Changing a nanobody against a bacterial stress tolerance protein

A threonine on a strand sits at the heart of this site, with a loop leading into it and a short helix nearby. It belongs to the target, a NirD/YgiW/YdeI family stress tolerance protein from Pseudomonadota. The binder is a 124-residue nanobody.

Target sequence: MKQILAGAALTLIASGAIAAEPAGGFRGPDSLRLVTVAEAGQLGDDTAVKLQGHIVKALGDEKYEFRDETGTITVEIEREKWNGVEATPDTLVEIQGEIDKDWYRSGVEVEVDGVRLVQ

Starting nanobody: QVQLQESGGGLEQAGDSLRLSCAASGLPGNIGTAGWFRQAPGKEREFVAYINLALGTAYYTNSVKGRFTISRDNAKNTVYLQMNSLKPEDTAVYYCARSLSVNYTEDEDEYDYWGQGTQVTVSS

All structures and binding changes here come from a model's predictions for each variant, not from measurement. Numbering is sequential along each chain and follows no antibody scheme. Each mutant is made from the parent, meaning the best design so far.

At the start, nanobody L100, S101 and V102 in CDR3 hydrogen-bond through their backbone to that threonine, target T72. CDR1 lies against target T70 and G71, while CDR2 reaches the target helix at A38, E39 and Q42.

What is the verdict on L100N with N103I?

Result: Highly detrimental, by prediction, so the parent stays. In the parent, L100 makes a backbone-to-backbone hydrogen bond with target T72, and N103 bonds to the backbone of target V108. The mutant cannot be placed reliably on the target. Isoleucine has no polar group to replace that of N103, which may matter, but either change could be responsible.

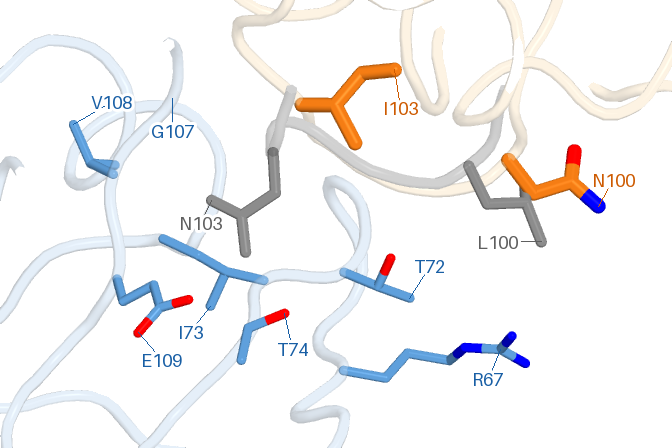
L100N and N103I overlaid on the parent's pose near target T72, I73 and V108, with old side chains gray, new ones orange and target residues blue. In every panel, a dashed line is a polar contact in that particular model; the description keeps to bonds found in a majority of the models.

Which direction does binding move with L55Y and S101Y?

Result: Predicted binding moves sharply downward. Nanobody L55 rests against target A38, E39 and Q42, and the backbone of S101 bonds to target T72. With tyrosine at both positions, no dependable complex emerges. One or both rings may be too bulky.

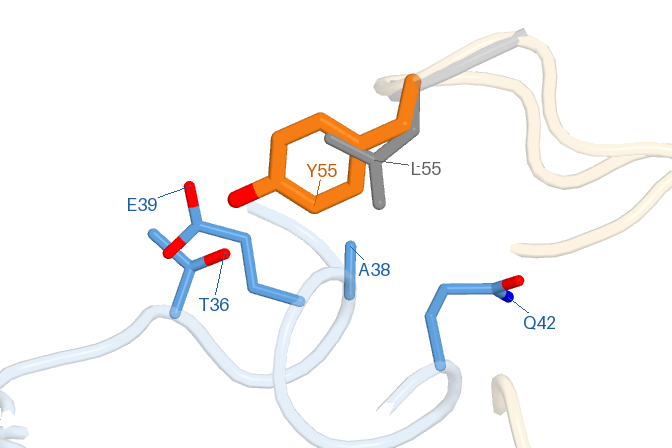
L55Y overlaid on the parent's pose, beside target A38, E39 and Q42.

Does the G32A mutant bind the target less well than the parent?

Result: Yes, it is expected to bind far less well. The backbone of nanobody G32 bonds to that of target T70, and adding just a methyl group leaves the binding mode uncertain. This close approach probably needs glycine's small size or its backbone freedom.

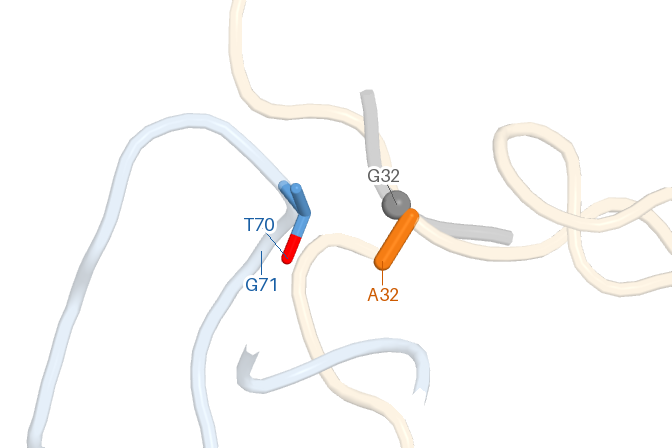
G32A beside target T70 and G71.

Do S101T and N103I make this nanobody a better binder?

Result: No, a much worse one in the model. The parent's S101 and N103 hydrogen-bond to target T72 and V108 respectively, whereas the mutant finds no convincing fit. N103I has now appeared in two poor mutants, which casts suspicion on it, though a branched threonine at 101 could also be at fault.

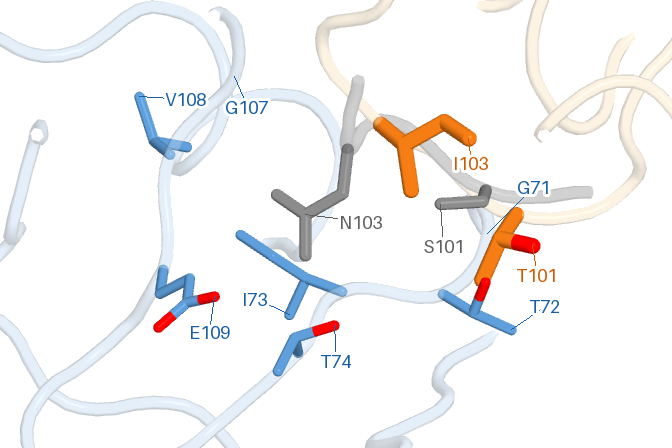
S101T and N103I overlaid on the parent's pose, near target T72, I73 and V108.

Do T33N and N52F compromise binding relative to the parent?

Result: Yes, they compromise predicted binding. Nanobody T33 has no consistent target contact, and N52 only grazes target A38 and Q42. The mutant's placement is too uncertain to read contacts from. Phenylalanine might crowd the helix, but the two changes cannot be separated.

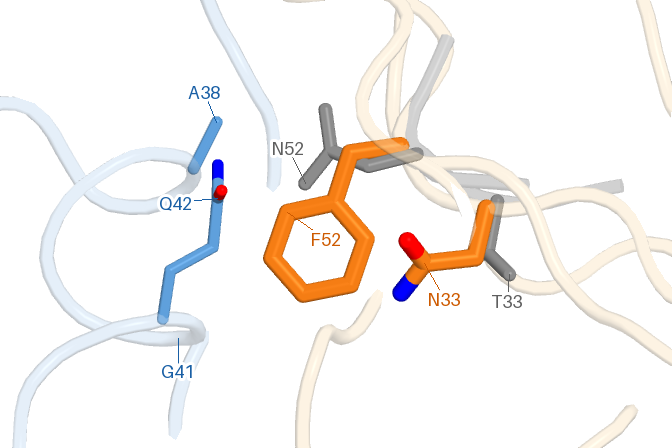
T33N and N52F with target A38, G41 and Q42.

What is the verdict on L55Y alone?

Result: Strongly detrimental to modelled binding. The leucine's fit against target A38, E39 and Q42 gives way to an unreliable complex, so this change does harm even without S101Y. The helix surface seems to accommodate a leucine better than a long, rigid ring.

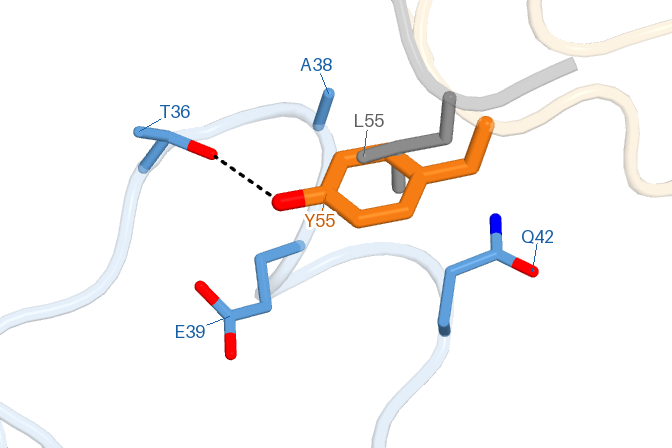
L55Y beside target T36, A38, E39 and Q42.

Which way does binding move with G32T?

Result: Steeply downward, as computed. Where the parent's G32 bonds to the backbone of target T70, the mutant has no trustworthy arrangement. Both alanine and threonine fare badly, suggesting that even a small side chain is unwelcome here.

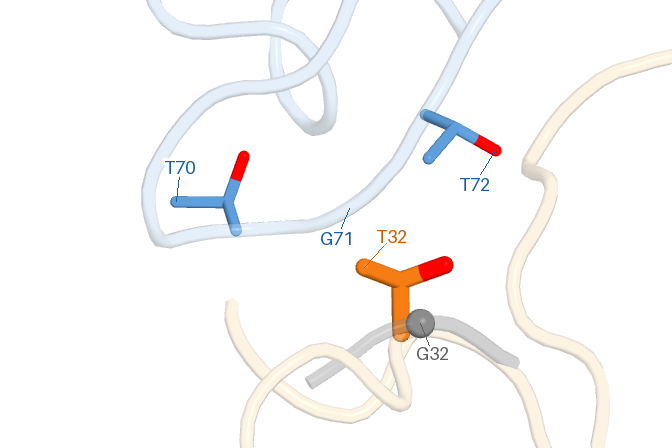
G32T overlaid on the parent's pose, beside target T70, G71 and T72.

Does the mutant with V102Y and N103Y bind less well than the parent?

Result: Yes, much less well, by prediction. Nanobody V102 touches target V37 and pairs with the backbone of target T72, while N103 bonds to target V108. The model cannot settle where the mutant sits. Large rings may keep CDR3 from lying close to the strand, though neither is tested alone.

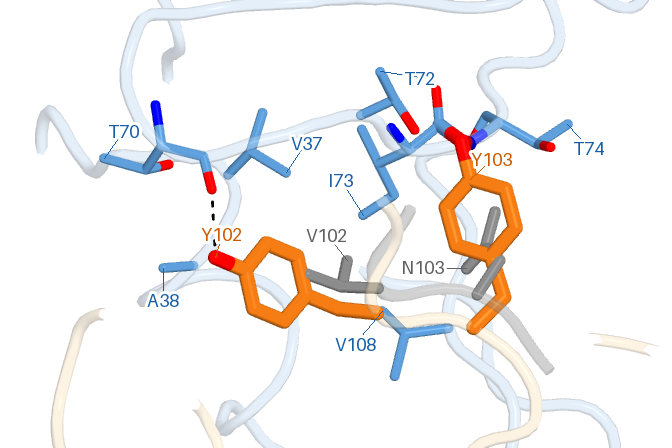
V102Y and N103Y among target V37, T72, I73 and V108.

Does E106L make the nanobody a better binder?

Result: No, it is predicted to be a worse one, and the starting design remains the parent. Nanobody E106 merely brushes target S106, yet leucine there leaves the docking in doubt. So faint a contact does not explain the loss.

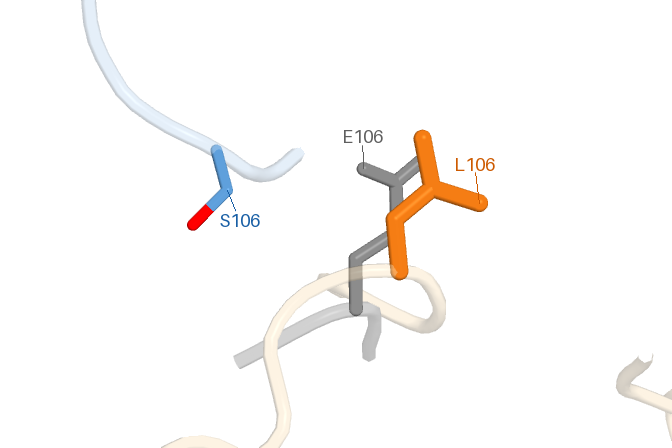
Nanobody E106L near target S106.

Do I31F and S101G compromise binding relative to the parent?

Result: No, they are a predicted improvement, and this mutant becomes the parent. Nanobody I31 touches target T70 and G71; F31 keeps those contacts and extends to target R67 and E69. G101 retains the backbone bond to target T72, and neighbouring L100 gains a further one to the same threonine. The ring may cover the target loop more fully, and glycine may let CDR3 settle closer, but the credit cannot be divided.

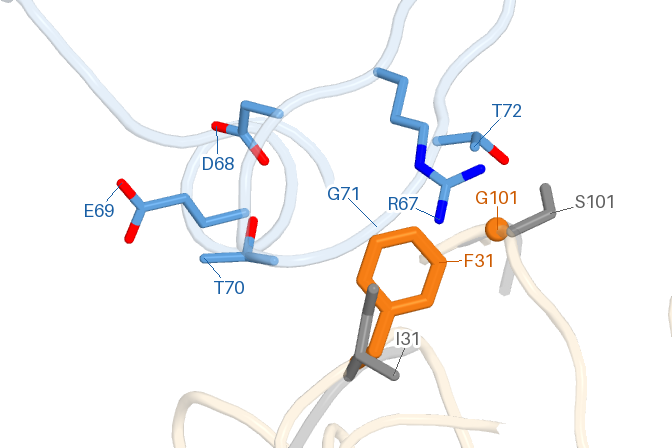
I31F and S101G with target R67, E69, T70, G71 and T72.

What is the verdict on N30Q with A34S?

Result: Beneficial in the model, and both changes carry forward. Nanobody N30 only skims target E69 and T70, whereas Q30 hydrogen-bonds to the backbone of E69, plausibly because glutamine reaches one carbon farther. Position 34 has no lasting target contact before or after, and nanobody V102 picks up contact with target G71. The new bond is a tempting explanation, but A34S could contribute indirectly.

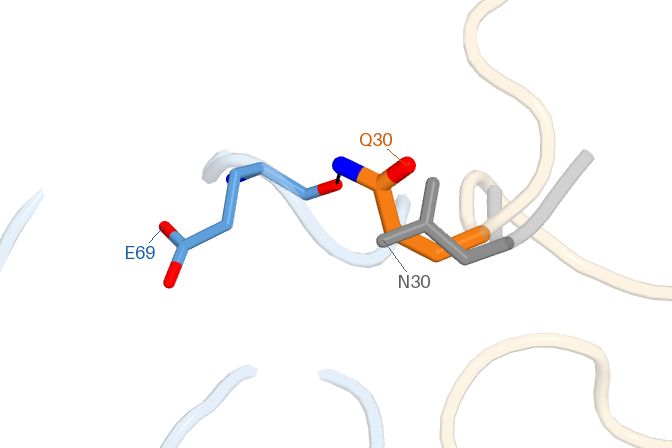
N30Q beside target E69.

Which direction does binding move with A58T?

Result: Nowhere; predicted binding stays about flat, and the change is not kept. Neither alanine nor threonine at this CDR2 position engages the target consistently, which fits the lack of effect.

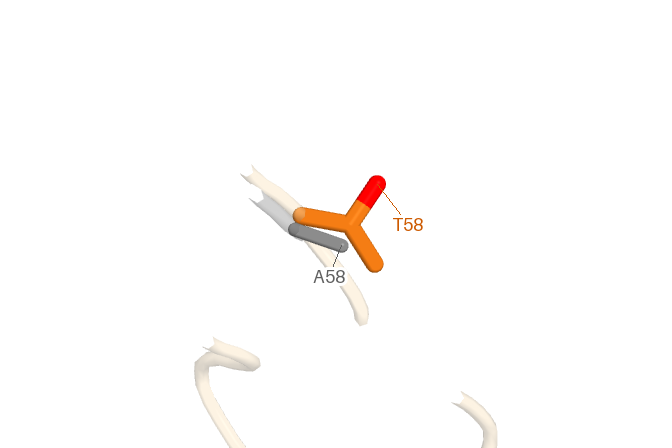
A58T, with no target residue near enough to draw.

Does the mutant with F31Y and T57K bind less well than the parent?

Result: Yes, its computed binding is far weaker. Nanobody Y31 still lies against target R67, E69, T70 and G71, but lacks a contact that F31 makes with target T72 in this parent. K57 hydrogen-bonds to target Q42 as T57 does, without the threonine's close packing. Nanobody V102 also loses touch with target I73. The added hydroxyl or the long, flexible lysine could each loosen the fit.

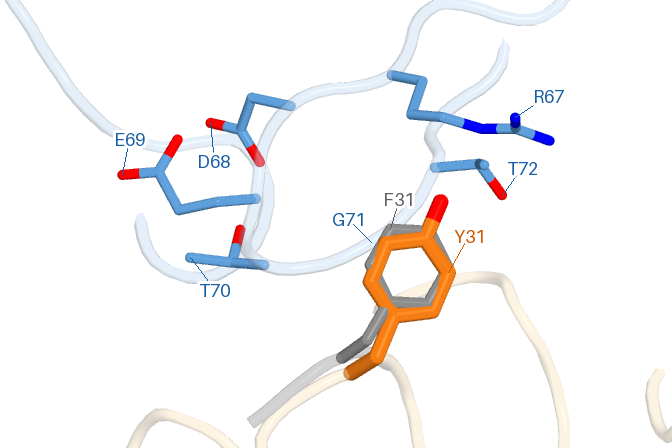
F31Y with target R67, E69, T70, G71 and T72.

Does T33S make the nanobody a better binder?

Result: Yes, it is predicted to, and this mutant becomes the parent. Neither residue at 33 holds a target contact, and nanobody V102 loses its contact with target I73, so the contacts do not explain the gain. Removing a methyl group may help CDR1 take a suitable shape. Losing the I73 contact now looks an unlikely sole cause of the previous mutant's decline.

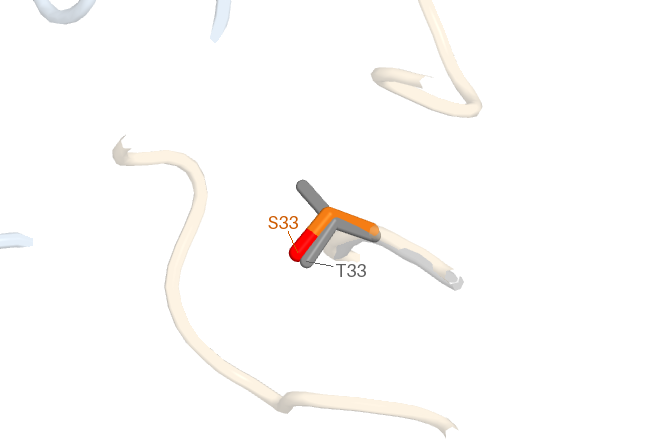
T33S, with no target residue near enough to draw.

Do L55I and Y104K compromise binding relative to the parent?

Result: Yes, modelled binding suffers, and neither change is kept. Nanobody I55 still meets target A38 and E39 but gives up leucine's contact with Q42. Y104 has only glancing contact with target S106 and G107 in this parent, while K104 makes a backbone hydrogen bond to S106. Isoleucine branches nearer the backbone and may cover the helix less well, although the lysine could share the blame.

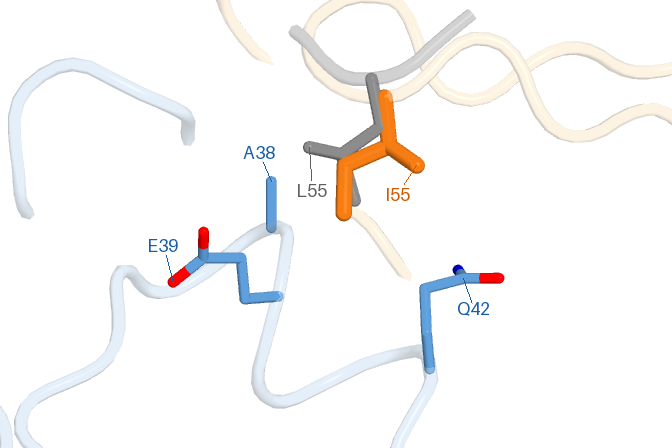
L55I beside target A38, E39 and Q42.

The best design overall carries N30Q, I31F, T33S, A34S and S101G. It is predicted to bind far better than the start, with a confidently modelled interface.

Final nanobody: QVQLQESGGGLEQAGDSLRLSCAASGLPGQFGSSGWFRQAPGKEREFVAYINLALGTAYYTNSVKGRFTISRDNAKNTVYLQMNSLKPEDTAVYYCARSLGVNYTEDEDEYDYWGQGTQVTVSS

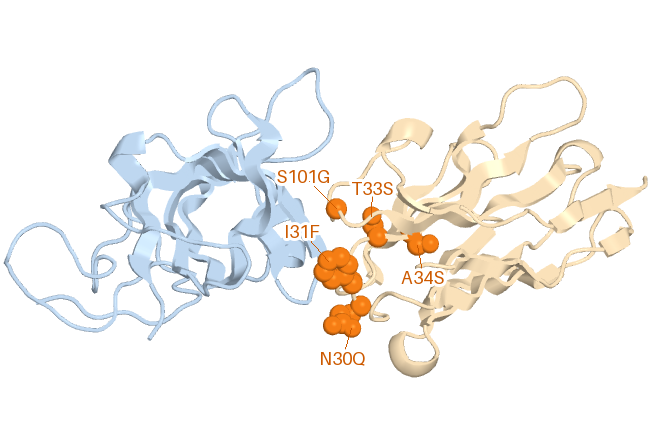
The whole final complex, with the target pale blue, the nanobody pale orange and side chains that differ from the start as orange spheres.

What does this target want from a binder? The predictions favor close backbone contact, with nanobody G32 against target T70 and nanobody residues 100 to 102 along target T72. In CDR3 the favored design has glycine at 101, a compact valine at 102 against target V37, A38 and G71, and asparagine at 103 bonding to target V108. In CDR1 it has glutamine at 30 reaching target E69, phenylalanine at 31 spread over the target loop, and a small serine at 33. In CDR2, alanine at 54 touches target T70, leucine at 55 covers the helix, and a short, polar threonine at 57 holds target Q42. Several of these preferences rest only on paired changes or modelled contacts.

The predictions argue most directly against adding a side chain at nanobody position 32, placing tyrosine at 55, or swapping the glutamate at 106 for leucine. With less certainty, they also disfavor tyrosines at 101 to 103, isoleucine at 103, and F31Y combined with T57K.